Engineer: What kind of surface does this minibinder cover on its target, Regulator of ribonuclease activity B from Luteibacter?

The target sequence is MSIVDELVSTVSADIDLLRIRDGQGNVFAHRRPVDFVFVTESEPQATNVAGFLADYRYADTSVTPVNGEFRVVATIVMSVEQQELLAVSGFMRCIAALFTVTYDGWGAPVVKSAS

The 94-residue starting binder is HLTPRQKARRLRRAVRRQRRQIRQAKRRFKRFIREFSAILAELRKVKDRDREARILYDTFRVVRAQLRKLTPEIFERMQRKDIREIAAKIAALP

Predicted complex (target, then binder):
Amino acid sequence: MSIVDELVSTVSADIDLLRIRDGQGNVFAHRRPVDFVFVTESEPQATNVAGFLADYRYADTSVTPVNGEFRVVATIVMSVEQQELLAVSGFMRCIAALFTVTYDGWGAPVVKSAS
Amino acid sequence: HLTPRQKARRLRRAVRRQRRQIRQAKRRFKRFIREFSAILAELRKVKDRDREARILYDTFRVVRAQLRKLTPEIFERMQRKDIREIAAKIAALP
């Protein structure tokens, strides 16, 4: 499967998630911590992904062993406006493919209007 | 316990594996740029009349721009850092 096909799939999934957040009253423009998740059985590759993202100031990163795998969490404080979220998530998909790890999507708190 | 010769052998093997991984990542990076450039050319033809094509066009354009900030020097720096970390881990083995 090509990186184009992977990115198209990622865009489709992320749009669906944003629609769910819209139904929950999310205010997309507010900045919040957004976690981008990678998974690999290879500790060296987990370290490579985390180190790369942190060294070039793309994200704050952590590596945690989970059930025989290594989970990399890359956190960026950002809005979840569609154009911004799709671009960052798509970039993370490409980073996963460069280092041959699994990109497991993103998560962030819902931020509602105070009213 | 590992002897100094055994540690040196493990280091050489680990360095070769890391160098191969970086070469493969550089090749994938070049391929991604080519693939994104090709799809952007196709999306540009239809983006003004197709909402989904517009979303993909805007996304691929920004992703490619971010990927283009990755230079050969960045990959070489990463390789050197990783080799230092590998060497330190092997030296610490009992």
């Amino acid at each position: 499967m090509s990186i184009v096909d992977e990115l198209v799939s990622t865009v489709s999934a992320d749009i669906d998630l944003l629609r769910i957040r819209d139904g929950q009253g999310n205010v997309f423009a507010h900045r919040r911590p957004v976690d981008f998740v990678f998974v690999t059985e290879s500790e060296p590759q987990a370290t490579n992904v985390a180190g790369f993202l942190a060294d070039y100031r793309y994200a704050d990163t952590s590596v945690t062993p989970v059930n025989g795998e290594f989970r990399v969490v890359a956190t960026i404080v950002m809005s979840v406006e569609q154009q911004e979220l799709l671009a960052v998530s798509g970039f993370m998909r490409c980073i996963a493919a460069l280092f041959t790890v699994t990109y497991d999507g993103w998560g962030a708190p819902v931020v509602k209007s105070a009213s | 316990h590992l002897t100094p010769r055994q540690k040196a052998r493990r280091l050489r093997r680990a360095v070769r594996r890391q160098r191969r991984q970086i070469r493969q990542a550089k090749r994938r990076f070049k391929r991604f740029i080519r693939e994104f450039s090709a799809i952007l050319a196709e999306l540009r033809k239809v983006k003004d009349r197709d909402r989904e094509a517009r979303i993909l066009y805007d996304t691929f354009r920004v992703v490619r721009a971010q990927l283009r900030k990755l230079t050969p020097e960045i990959f070489e720096r990463m390789q050197r850092k990783d080799i230092r970390e590998i060497a330190a881990k092997i030296a610490a083995l009992p």

Analyst: It covers a mostly helical, hydrophobic surface with polar residues along the edge, using three helices of its own. All structures and binding outcomes here are computational estimates, and none has been measured. Each variant is compared with the reference, meaning the best design so far.

Engineer: Take I to Y at position 55 with K to R at position 81. I55, in helix 2, rests against target I15, while K81, in helix 3, forms a salt bridge with target D55.

Analyst: The pair is predicted to be damaging, so the reference stays. Y55 still meets I15, but R81 only grazes target G51 and D55, and the backbone of binder I74 loses its hydrogen bond to target Y56. The missing salt bridge is a plausible cause, though the tyrosine may share the blame.

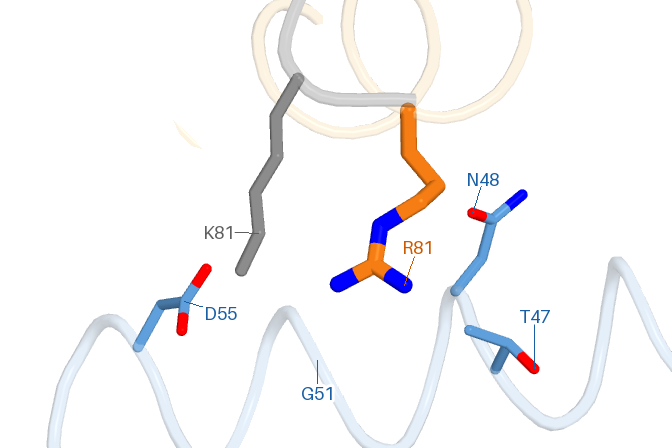
K to R at position 81 near target T47, N48, G51 and D55, with the old side chain gray, the new one orange and target residues blue. Throughout, dashed lines are the polar contacts of just the one model drawn; the text counts only contacts that most of the models share.

Engineer: What about L to W at position 56 and F to T at position 60? In helix 2, L56 touches target V8 and V11, and F60 covers target V4, L7 and V8.

Analyst: These are predicted to be severely damaging and are dropped. W56 keeps the leucine's partners, whereas T60 has no stable contact. Small, polar threonine probably leaves the hydrophobic patch uncovered, although tryptophan's bulk could also matter.

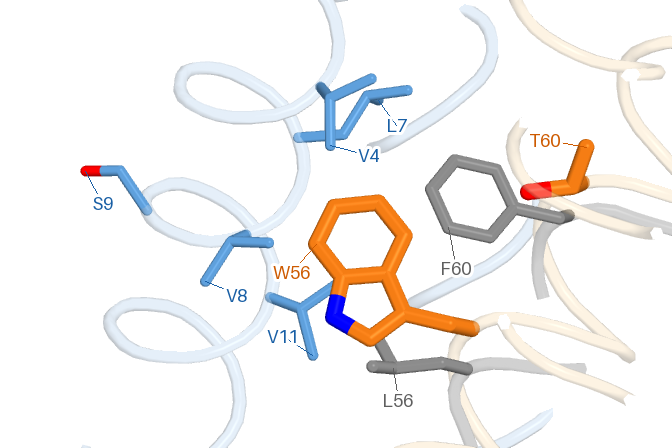
L to W at position 56 and F to T at position 60, near target V4, L7, V8 and V11.

Engineer: Q18, in binder helix 1, just brushes target N48. How does Q to M at position 18 fare?

Analyst: It is predicted to be tolerated, without a gain, and is not kept. M18 makes no lasting contact, suggesting that the glutamine's light touch contributes little in this reference.

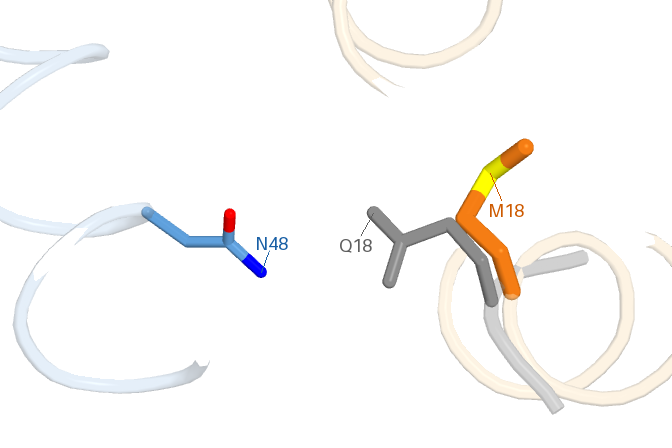
Q to M at position 18, near target N48.

Engineer: Consider F to S at position 29 with T to M at position 59. F29, in helix 1, grazes target L98, and T59, in helix 2, lies against target L86.

Analyst: This variant is predicted to be highly damaging and is discarded. It cannot be placed reliably on the target, so contacts offer no explanation. Serine might weaken the binder's own packing, or methionine might crowd the interface.

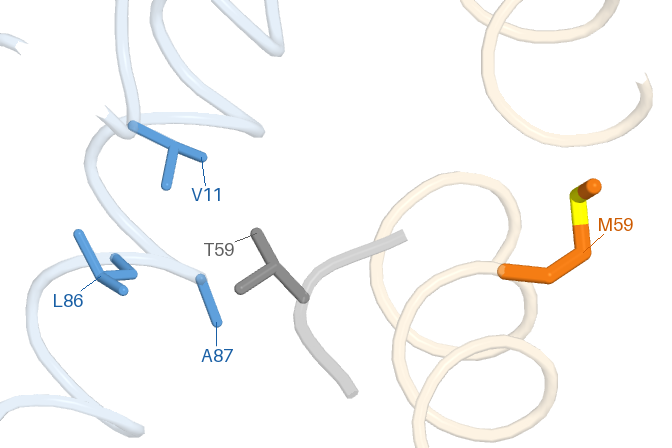
T to M at position 59, laid onto the reference pose near target V11, L86 and A87.

Engineer: And F to Y at position 32 with I to V at position 74? F32, in helix 1, contacts target I3, A97 and L98. I74, in helix 3, touches target Y56 and hydrogen-bonds to it through the backbone.

Analyst: Together they are predicted to be advantageous, and both enter the reference. Y32 keeps the same partners, while V74 sits against target F52 and Y56. The smaller valine may fit those aromatic rings better, but this pair alone cannot assign the credit.

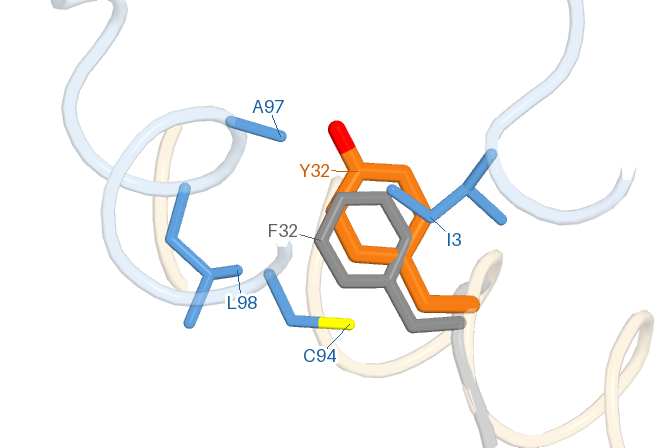
F to Y at position 32, near target I3, C94, A97 and L98.

Engineer: What happens with Q to E at position 18 and K to P at position 30? Both lie in helix 1, where Q18 brushes target N48 and K30 has no regular target partner.

Analyst: The combination is predicted to be damaging and is set aside. E18 hydrogen-bonds to N48, binder A25 reaches target L98, and binder R28 bonds to target T100, but binder V74 loses target Y56. Proline lacks the backbone hydrogen a helix needs, so distortion may outweigh the added contacts.

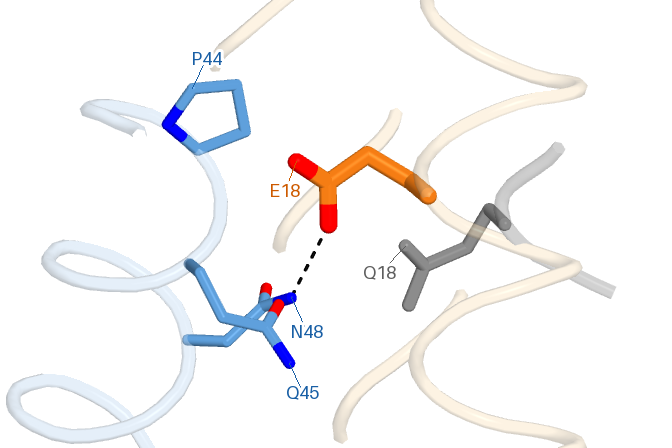
Q to E at position 18, near target P44, Q45 and N48.

Engineer: In a binder loop, L70 leans on target F52. What does L to I at position 70 do?

Analyst: That substitution is predicted to be tolerated, leaving the reference unchanged. I70 also meets F52, so a similarly sized hydrophobic side chain seems to serve equally well.

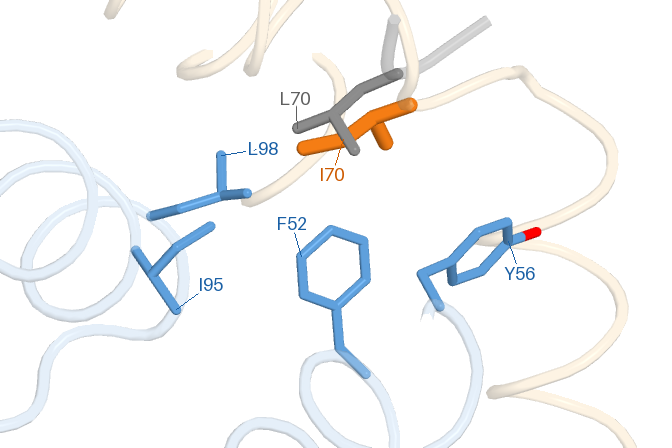
L to I at position 70, near target F52, Y56, I95 and L98.

Engineer: Take K to M at position 69 with D to R at position 82. K69, in helix 2, has no stable target contact, and D82, in helix 3, skims target N48.

Analyst: The pair is predicted to be advantageous, and both carry forward. M69 grazes target Y56, and R82 lies against target T47. Binder A25 gains target L98 and F99, and binder Q66 hydrogen-bonds to target Y58, while binder R28 loses a bond to the target A97 backbone. Arginine's reach may help, as may a shift across the interface, but neither substitution is isolated.

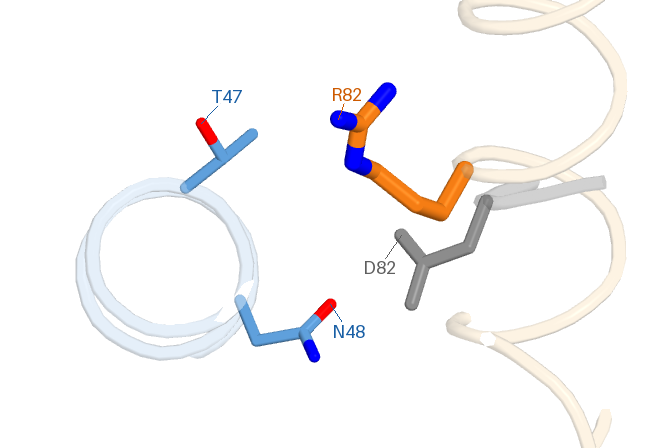
D to R at position 82, near target T47 and N48.

Engineer: What about going back, Y to F at position 32? The tyrosine touches target I3, A97 and L98.

Analyst: The reversal is predicted to be neutral, so Y32 stays. F32 has the same partners, although binder A25 slips off L98. The hydroxyl appears dispensable, which hints that V74 supplies the benefit in their earlier pairing.

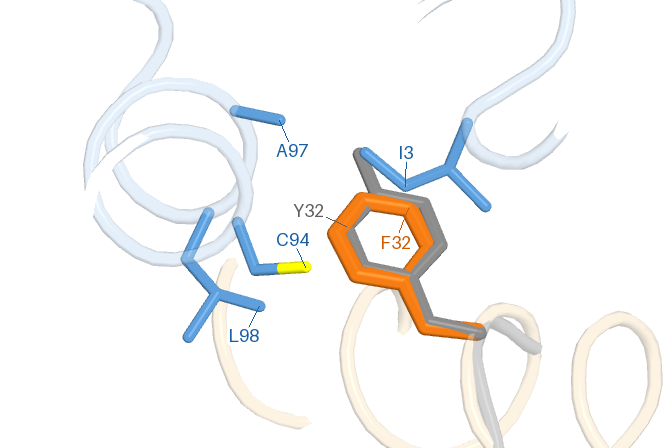
Y to F at position 32, near target I3, C94, A97 and L98.

Engineer: Consider I to A at position 39 with V to I at position 63. I39, in helix 1, meets target V4. V63, in helix 2, sits among target L7, A87, G90 and F91.

Analyst: They are predicted to be tolerated, and neither is adopted. A39 still reaches V4, and I63 retains A87 and G90. Binder E35 gains a hydrogen bond to the target I3 backbone, while binder F36 loses V4. Both new side chains remain nonpolar, and the gains and losses may cancel.

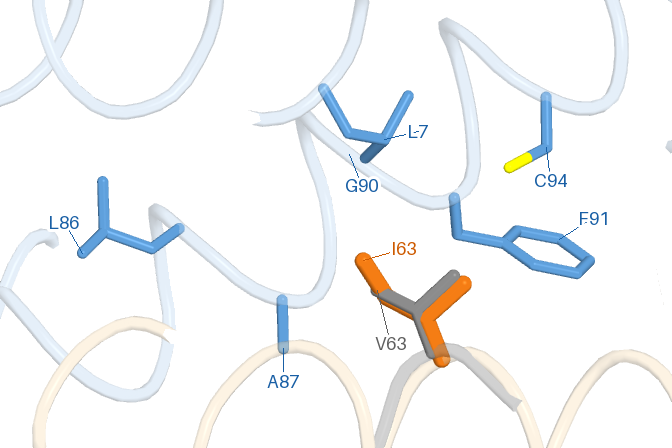
V to I at position 63, near target L7, A87, G90 and F91.

Engineer: How about Y to K at position 32 with F to M at position 75? Y32 covers target I3, A97 and L98, and F75, in helix 3, lightly touches target F52.

Analyst: This is predicted to be severely damaging, so the reference holds. K32 keeps only I3, and M75 has no lasting contact. Binder E35 and F36 both lose I3, and binder A25 loses target F99. A charge in this hydrophobic patch is probably costly, though losing the ring at position 75 may contribute.

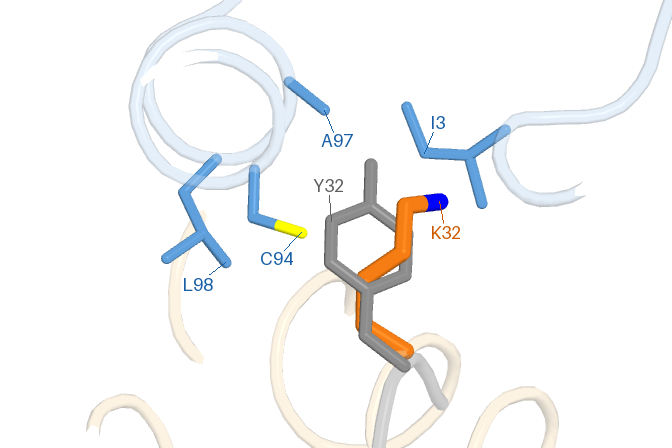
Y to K at position 32, near target I3, C94, A97 and L98.

Engineer: M78, in binder helix 3, contacts target F52 and F99. What comes of M to F at position 78?

Analyst: It is predicted to be advantageous and joins the reference. F78 spreads over target N48, G51, F52 and D55. In helix 2, T59 gains target V11, F60 gains target V8, and Q66 hydrogen-bonds to the target A87 backbone, although binder A25 loses F99. Glycine has no side chain, so G51 likely leaves room for a flat ring beside F52.

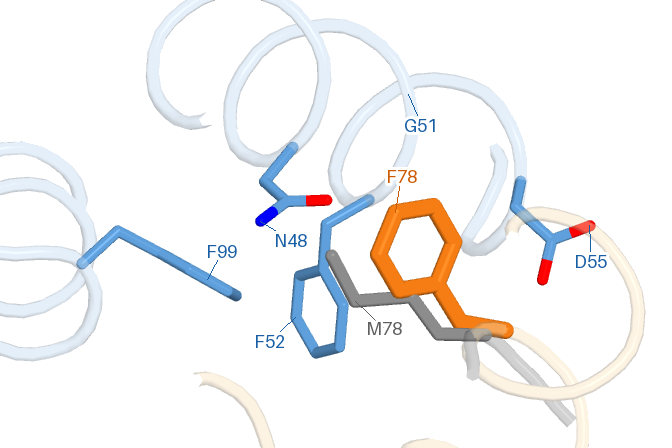
M to F at position 78, near target N48, G51, F52, D55 and F99.

Engineer: And A to W at position 25 with Q to Y at position 66? A25, in helix 1, touches target L98. Q66 rests on target F91 and hydrogen-bonds to target Y58 and the A87 backbone.

Analyst: Predicted to be damaging, this pair is left behind. W25 still meets L98, and Y66 lies against A87 and F91 without the glutamine's bonds. Contacts shift elsewhere too: binder Q21 replaces Q18 in bonding to target N48, and binder F78 loses target D55. The cost could come from the lost bonds or from either bulky ring.

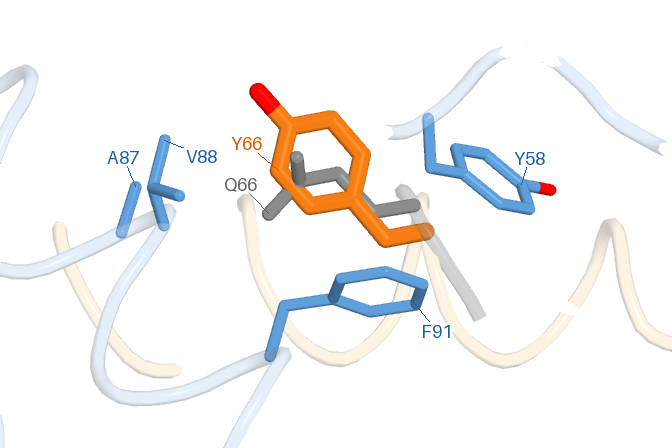
Q to Y at position 66, near target Y58, A87, V88 and F91.

Engineer: Take F to V at position 29 with Y to I at position 32. F29 skims target L98, while Y32 contacts target I3, A97 and L98.

Analyst: The variant is predicted to be tolerated but is not carried forward. V29 still skims L98, and I32 keeps only I3. Among other shifts, binder R28 bonds to target T100 and binder F75 reaches L98, perhaps compensating. Isoleucine loses the same partners as lysine, so hydrophobic character may matter more here than a ring, though the accompanying substitutions differ.

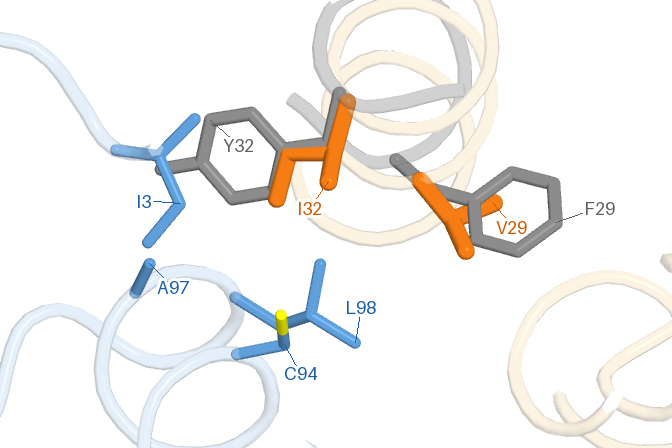
Y to I at position 32 and F to V at position 29, near target I3, A97 and L98.

Engineer: E52, in binder helix 2, has no consistent target partner. What about E to R at position 52?

Analyst: The charge reversal is predicted to be neutral, and E52 remains. R52 hydrogen-bonds to target S12, but a bond at the rim probably gains little over bonding with water.

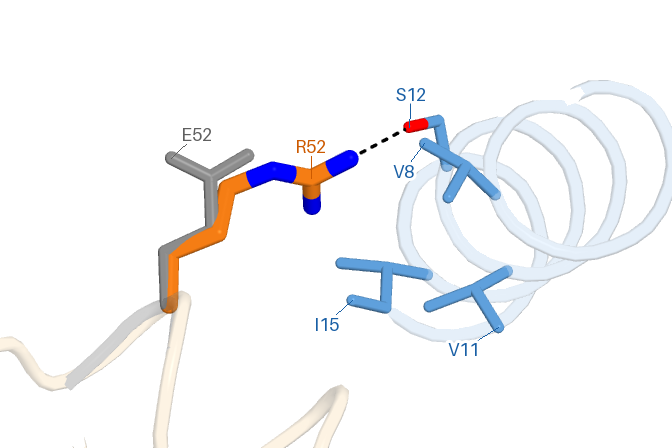
E to R at position 52, near target V8, V11, S12 and I15.

Engineer: In the same helix, V62 rests against target A87. How does V to I at position 62 compare?

Analyst: It is predicted to be tolerated, with no change of reference. I62 keeps A87 and extends to target Q83. There seems to be room for the extra carbon, but little reward.

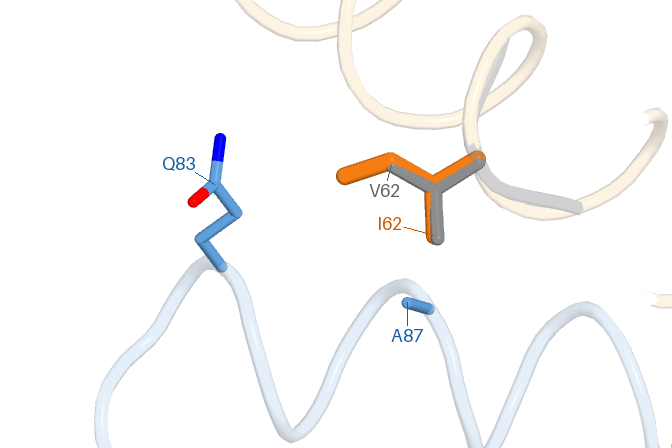
V to I at position 62, near target Q83 and A87.

Engineer: And F to L at position 29, where the ring only brushes target L98?

Analyst: Leucine is predicted to be tolerated, though F29 stays. L29 brushes L98 too, while binder Q66 loses its bond to the target A87 backbone. Alongside the valine variant, this suggests that a nonpolar side chain suffices.

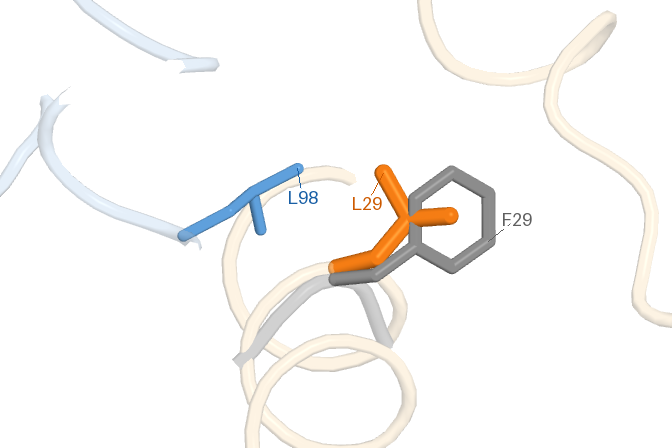
F to L at position 29, near target L98.

Engineer: Consider Q to P at position 18 with V to Y at position 62. In this reference, Q18 hydrogen-bonds to target N48, and V62 touches target A87.

Analyst: These are predicted to be strongly damaging and are rejected. P18 has no stable contact, while Y62 keeps A87. Binder V63 gains target F91, but binder Q21 loses target Q45, and binder Q66 loses its bond to A87. Proline plausibly disturbs helix 1, although crowding by tyrosine is also possible.

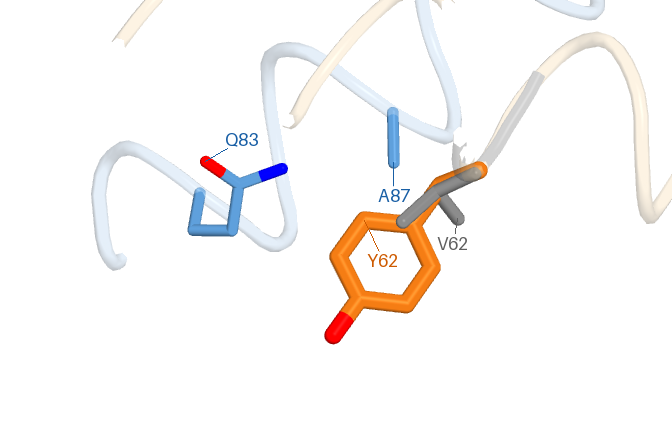
V to Y at position 62, near target Q83 and A87.

Engineer: What about R to F at position 28 with K to H at position 81? R28, in helix 1, lies against target L98 and hydrogen-bonds to its backbone. K81 forms the salt bridge with target D55.

Analyst: The pair is predicted to be damaging, and the reference stands. F28 contacts target I3, C94, A97 and L98, but H81 scarcely reaches D55, and binder Q21 no longer rests against target Q45. The added hydrophobic contact apparently fails to repay the lost hydrogen bond and salt bridge, whose separate costs are unknown.

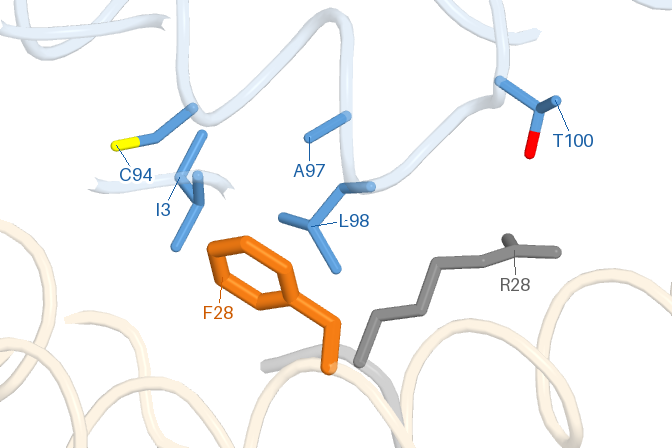
R to F at position 28, near target I3, C94, A97, L98 and T100.

Engineer: Which design is best overall?

Analyst: The reference carrying Y32, M69, V74, F78 and R82. It is predicted to bind far better than the start, with a confidently modelled interface.

Its sequence is HLTPRQKARRLRRAVRRQRRQIRQAKRRFKRYIREFSAILAELRKVKDRDREARILYDTFRVVRAQLRMLTPEVFERFQRKRIREIAAKIAALP

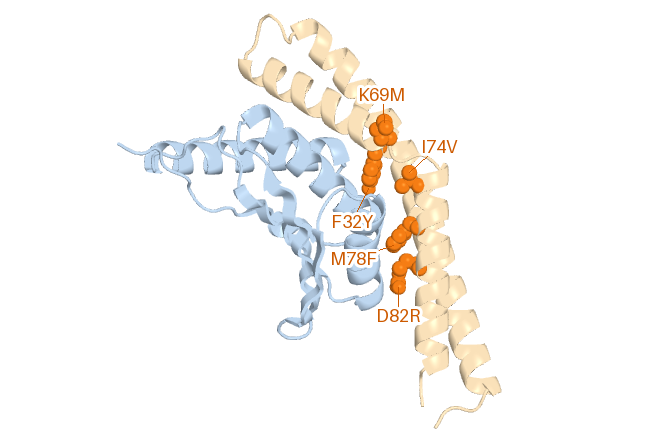
The whole final complex, with the target pale blue, the binder pale orange and side chains that differ from the start as orange spheres.

Engineer: So what does this target want from a binder?

Analyst: The predictions favor broad hydrophobic coverage. Binder Y32 and F36 cover the patch around target I3, C94 and L98, with F or I also acceptable at position 32. Binder L56, F60, V63 and L67 follow the surface from target V11 through L7 to F91. Around target F52, the favored arrangement is L or I at position 70, probably valine at 74, and phenylalanine at 78, the only substitution predicted to be advantageous alone.

At the edges, the predictions favor long polar side chains: binder R28 at the target L98 backbone, Q66 at target Y58, K81 at target D55, and R82 at target T47 and N48. They argue against proline within helix 1, lysine at position 32, small polar residues at 29 or 60, and trading those edge bonds for rings, though each warning rests on paired substitutions.